Nanobody mutations at the surface of an XRE-family helix-turn-helix domain

The target is the XRE-family helix-turn-helix domain of a DNA-binding transcriptional regulator from Gammaproteobacteria. Its binding site consists of helix ends and adjoining loops from two stretches of the chain, one near each terminus. The binder is a nanobody of 115 residues. All structures here are computed, and each reported effect rests on a model's assessment of the interface, with nothing measured.

Target sequence: MTAEQFKKARLVLGYDQKQMGAALGWAGDRQVSKLETGKGNITVQTALAVECLLRRVGDDVGWLSDEVDL

Starting nanobody: QVQLVESGGALVQPGGSLRLSCAASGFTLSDKVVRWYRQAPGKEREWVAGMNSEGNFRSYEDSVKGRFTISRDDARNTVYLQMNSLKPEDTAVYYCNVGHLYSYWGQGTQVTVSS

Predicted starting complex, target first:
């Protein structure tokens, strides 16, 4: 999952960075900001959590990278 | 009974405008995330626009930025998509989507942009 894909996921979910952080179990928006600017590592666990959130709102997730193929 | 009903789809010429409506019944929109998706024939359904529950955060797919505007009228329990400068590639069935934990979909409304 790229930084651009992570940001698009947040936009599709209708979240600001604080709401995205809360949805992922984080204390605030700092980790979200780091991931979206390419200053952090998007772990496999984070990518799977984001995909789960997208699928729950009915997104087909065809635009996601195959890098999280399990 | 929860229901979303889209309307306003039509045949228009390139450069034209349409306003789509999505009326909700059986629940209130005022605390929900609202989205528009579209599906062209033979393609996967794709996200077009979204608005958070507070209505202070709006987002758009890159190809529609500056042309499409999502809005809502909580008093009428309705979501809108204003579509300007329409192009043939905007031809699709447009779907309203609402919710976080449960997503509700409308039946879709057909938009055709053709000369």
């Amino acid at each position: 999952m790229t930084a651009e894909q992570f940001k698009k996921a947040r936009l599709v979910l209708g979240y600001d960075q604080k709401q995205m952080g809360a949805a992922l179990g984080w204390a605030g928006d700092r980790q979200v900001s780091k991931l979206e600017t390419g200053k952090g590592n998007i772990t496999v666990q984070t990518a799977l959590a984001v995909e789960c959130l997208l699928r729950r709102v009915g997104d087909d997730v065809g635009w996601l990278s195959d890098e999280v193929d399990l | 009974q929860v229901q979303l009903v889209e309307s306003g789809g039509a045949l228009v010429q390139p450069g034209g405008s349409l306003r789509l409506s999505c009326a909700a019944s059986g629940f209130t929109l005022s605390d929900k995330v609202v989205r528009w998706y579209r599906q062209a024939p033979g393609k996967e359904r794709e996200w077009v626009a979204g608005m958070n529950s507070e209505g202070n955060f709006r987002s758009y797919e890159d190809s529609v930025k500056g042309r499409f505007t999502i809005s809502r009228d909580d008093a009428r329990n309705t979501v809108y998509l204003q579509m300007n400068s329409l192009k043939p590639e905007d031809t699709a069935v447009y779907y309203c989507n609402v919710g976080h934990l449960y997503s509700y979909w409308g039946q879709g409304t057909q938009v055709t942009v053709s000369s």

Numbering is sequential along each chain and follows no antibody scheme. In the starting model, binder R35 hydrogen-bonds to the backbone of target V12 and L13 and rests against V57. Binder W47, F57 and S59 gather around target L11, while binder N97 and S103 hydrogen-bond to the backbone of target V57. From the framework, Y37 and W105 meet target D59 and G58, respectively. All mutations are in the binder, and each variant is made from, and compared with, the best design so far.

For G99Y, the computed result is tighter binding to the target. The glycine, in CDR3, only grazes target V57, whereas the tyrosine lies against both R56 and V57. Binder S103 stops packing against V57, but the broad ring probably more than compensates by covering the valine and part of the arginine. G99Y is carried forward.

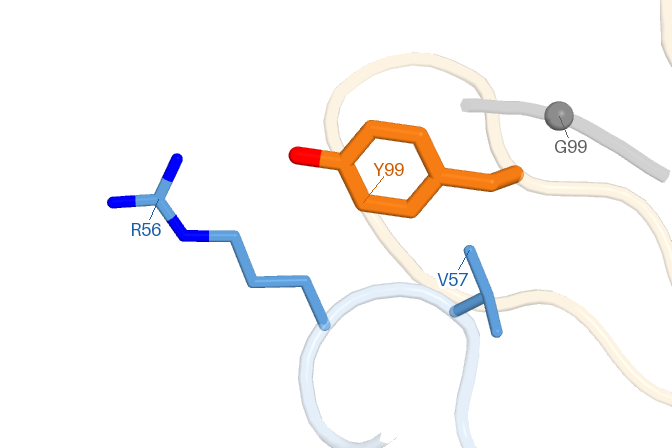
G99Y beside target R56 and V57, with the old side chain in gray, the new one in orange and target residues in blue. Dashes in these pictures mark polar contacts in a single prediction; a bond that most other predictions lack is treated as absent in the text.

N52D is predicted to make the nanobody bind much worse. The asparagine, in CDR2, lightly touches target G14 and Q19. With aspartate the binder adopts a different pose, in which D52 forms salt bridges with target K7 and R10 and contacts L11. These charge pairs belong to a less favorable arrangement overall, and the mutation is dropped.

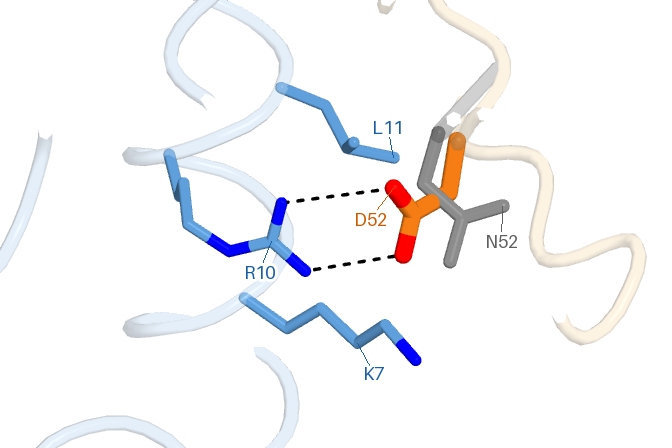
N52D with target K7, R10 and L11, the old binder overlaid on the new pose.

S59F/Y99E is of interest because it impairs predicted binding. In CDR2, F59 still contacts target L11 but lacks the serine's hydrogen bond to its backbone. E99 barely reaches target V57 and leaves R56, despite their opposite charges. Binder V33 gains contact with target G14, while binder F57 loses L11, G14 and Y15. Either mutation could be responsible, and neither is kept.

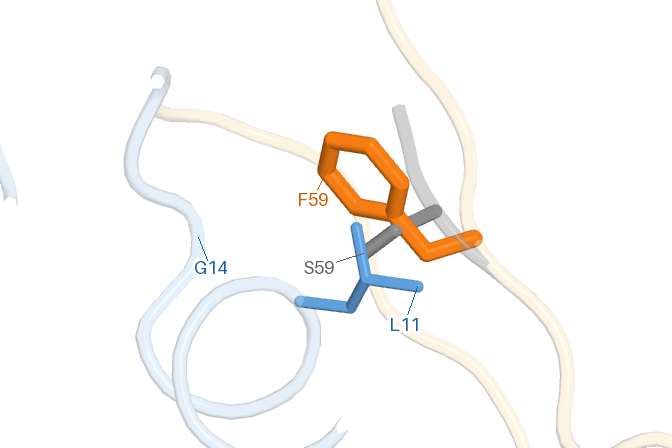
S59F near target L11 and G14.

The R35A variant is expected to be a far weaker binder than the best design so far. Alanine at this CDR1 position cannot replace the arginine's hydrogen bonds to the backbone of target V12 and L13, and the model finds no reliable placement for the binder. Those target residues end a helix, where exposed carbonyl oxygens suit a positively charged donor, so R35 probably acts as an anchor.

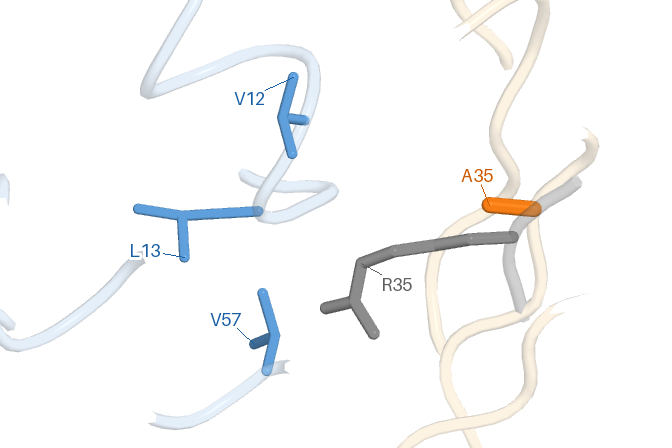
R35A with target V12, L13 and V57.

Computed binding is much weaker for Y99A. The ring that covers target R56 and V57 is removed, and no dependable pose remains. Lost packing is unlikely to be the whole explanation, since the starting design docks with only glycine here. Tyrosine stays.

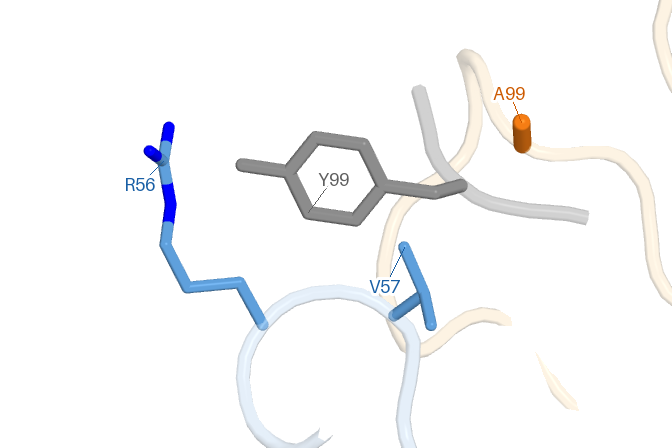
Y99A beside target R56 and V57.

V33M makes the nanobody bind worse in the prediction. The CDR1 valine brushes target L13 and G14, and methionine makes similarly marginal contact with V12, L13 and V57. Meanwhile, binder R35 and N97 lose their hydrogen bonds to the backbone of target L13 and V57, respectively, and binder Y99 leaves R56. The longer side chain may crowd its neighbors, and it is not retained.

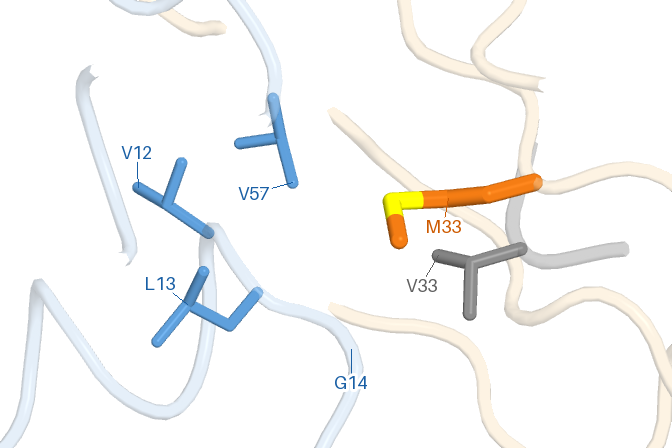
V33M among target V12, L13, G14 and V57.

E54R/Y99M merits a look because it reduces modelled binding. In CDR2, the faint contact of E54 with target Q19 gives way to an arginine with no consistent partner. M99 keeps target V57 but not R56, and binder S103 settles against V57 again. A flexible chain may cover this patch less well than a ring, although the two effects cannot be separated. The pair is set aside.

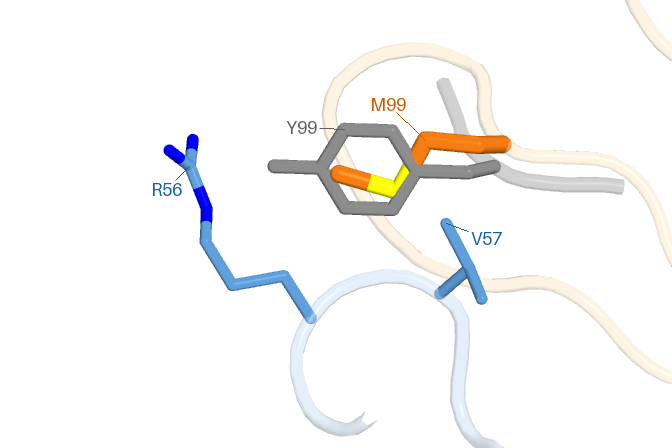
Y99M beside target R56 and V57.

Set against the best design so far, R35Y/N97D is a much weaker predicted binder. It replaces the arginine that bonds to the backbone of target V12 and L13, and the CDR3 asparagine that bonds to the backbone of V57. The resulting pose is uncertain. Aspartate lacks asparagine's side-chain donor, but its share of the loss is unknown because R35 changes too.

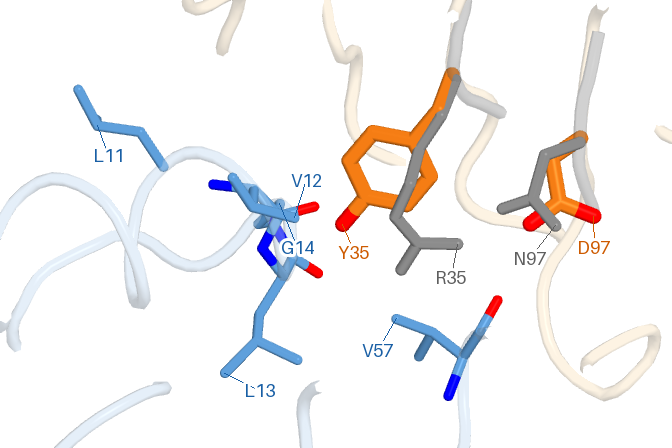
R35Y/N97D overlaid on the earlier design's pose, with target L11 through G14 and V57.

For N52T, computed binding is essentially unaltered. Threonine packs against target G14, where asparagine only skims G14 and Q19. A small, neutral polar residue appears to be tolerated here, but with no clear gain N52 remains.

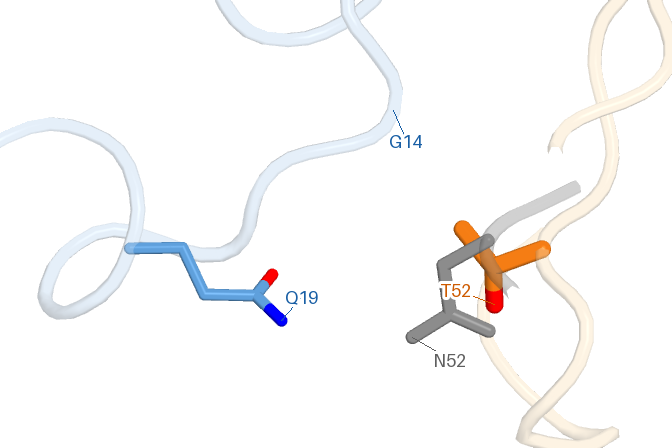
N52T near target G14 and Q19.

R35F is predicted to make the nanobody bind far worse. Phenylalanine offers bulk that might cover target V57, but no side-chain donor for the backbone of V12 and L13, and the binder cannot be placed with confidence. Together with R35A, this suggests that size alone does not replace arginine's charge and hydrogen bonding.

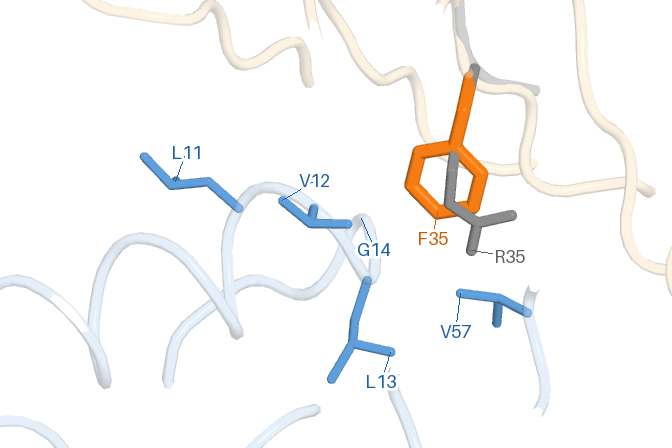
R35F overlaid on the earlier design's pose, with target L11 through G14 and V57.

R35Y/E54S is notable because it sharply impairs predicted binding. The arginine at target V12 and L13 is replaced, as is the glutamate that grazes Q19, and no convincing pose emerges. The single mutations at position 35 make loss of arginine the likelier cause, though a contribution from E54S is not excluded.

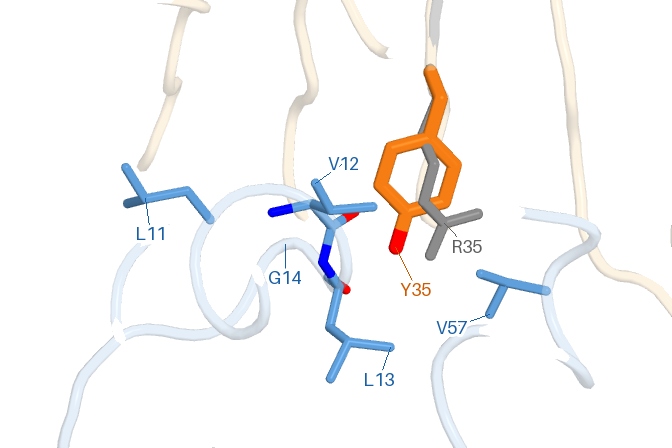
R35Y overlaid on the earlier design's pose, with target L11 through G14 and V57.

The G55N variant is modelled as a stronger binder than the best design so far. The CDR2 glycine has no steady target contact, whereas asparagine hydrogen-bonds to target D16 and Q19. Binder N52 also now packs against target G14 and bonds to its backbone. An amide can both donate and accept hydrogen bonds, which plausibly suits this polar edge of the site. G55N is carried forward alongside G99Y.

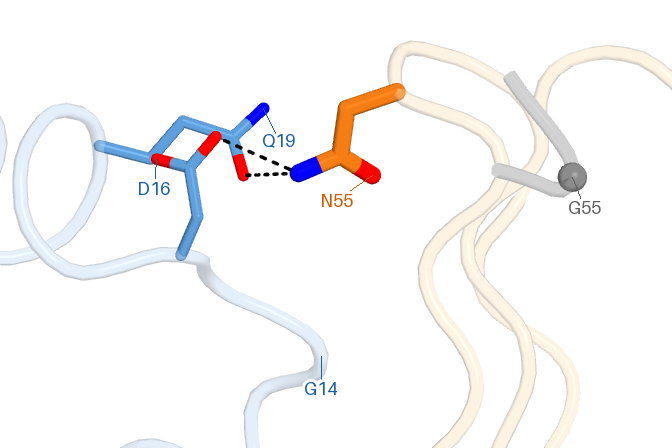
G55N with target G14, D16 and Q19, the old binder overlaid on the new pose.

The computation for R35Y/N52Y gives much weaker binding. Tyrosines replace both the arginine that bonds to target V12 and L13 and the asparagine now bonded to G14, leaving no trustworthy pose. Because replacing R35 alone can have this effect, the variant says little about tyrosine at position 52.

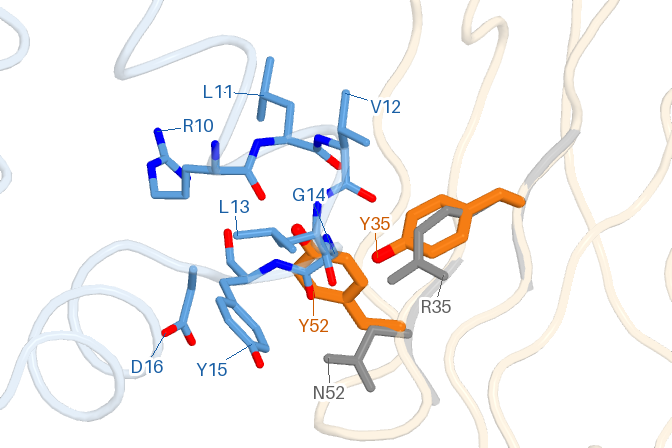
R35Y/N52Y overlaid on the earlier design's pose, with target R10 through D16.

N52E makes the nanobody bind far worse, according to the model. It removes the amide that bonds to the backbone of target G14, and the binder's position becomes uncertain. Both acidic substitutions here fare poorly while threonine is tolerated, suggesting that negative charge is unwelcome, perhaps because target D16 is nearby. N52 stays.

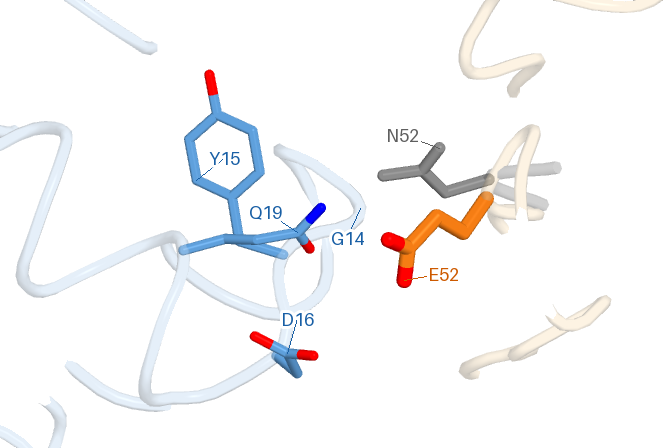
N52E overlaid on the earlier design's pose, with target G14, Y15, D16 and Q19.

S30D/V34M is of interest because it improves predicted binding. Neither CDR1 position contacts the target consistently, before or after mutation. Binder V33 gains packing against target G14, and binder R35 loses its packing against V12. These shifts do not explain the improvement, and neither mutation can be credited alone. Both are carried forward.

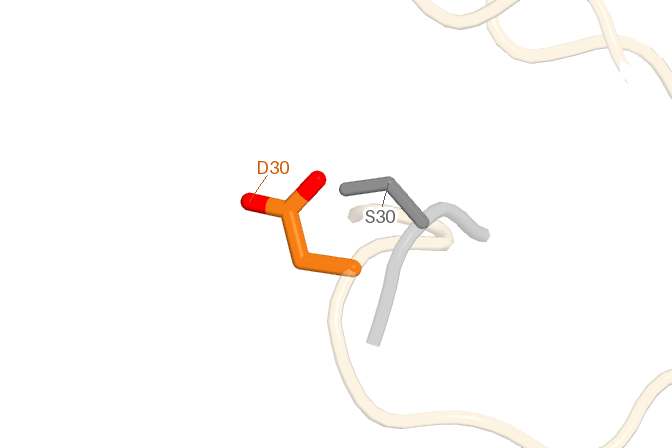
S30D, with no target residue close enough to be drawn.

Relative to the best design so far, R35F/F57Y is expected to be a far weaker binder. It removes the arginine's bonds to target V12 and L13 and adds a hydroxyl to the CDR2 ring lying across L11, G14, Y15 and D16. No reliable pose is found. R35F alone behaves similarly, so the effect of F57Y is unresolved, and the pair is dropped.

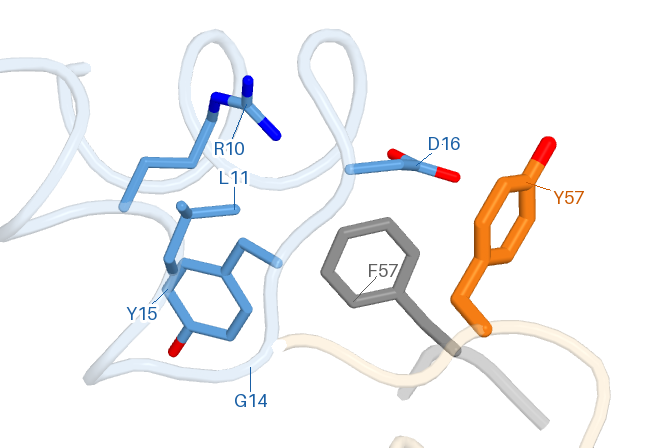
F57Y overlaid on the earlier design's pose, with target R10, L11, G14, Y15 and D16.

The best design overall carries S30D/V34M/G55N/G99Y. It has a confidently modelled interface and is predicted to bind far better than the starting nanobody.

Final nanobody: QVQLVESGGALVQPGGSLRLSCAASGFTLDDKVMRWYRQAPGKEREWVAGMNSENNFRSYEDSVKGRFTISRDDARNTVYLQMNSLKPEDTAVYYCNVYHLYSYWGQGTQVTVSS

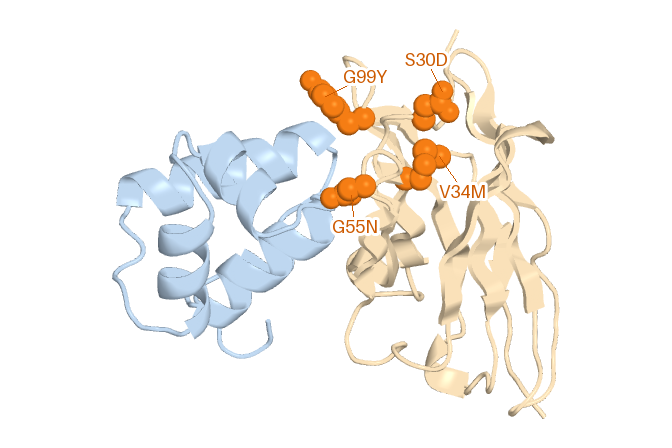
The whole final complex, with the target in pale blue, the binder in pale orange and side chains that differ from the start as orange spheres.

Against this target, the predictions favor hydrogen bonds to exposed backbone, flanked by aromatic packing. The clearest preference is for arginine at binder position 35, facing target V12 and L13. Tyrosine at 99 covers target R56 and V57, asparagine at 55 pairs with D16 and Q19, and a small neutral polar residue at 52 fits beside G14. S30D/V34M is favored as a pair, for reasons that remain unclear.

Other contacts in the final model are not tested in isolation. Binder W47, F57 and S59 surround target L11, and binder N97 and S103 bond to the backbone of V57. Framework Y37, R45 and W105 engage target D59, D60 and G58, respectively, with R45 forming a salt bridge. The predictions argue against replacing R35, placing an acid at 52, lengthening V33 to methionine or trimming Y99 to alanine.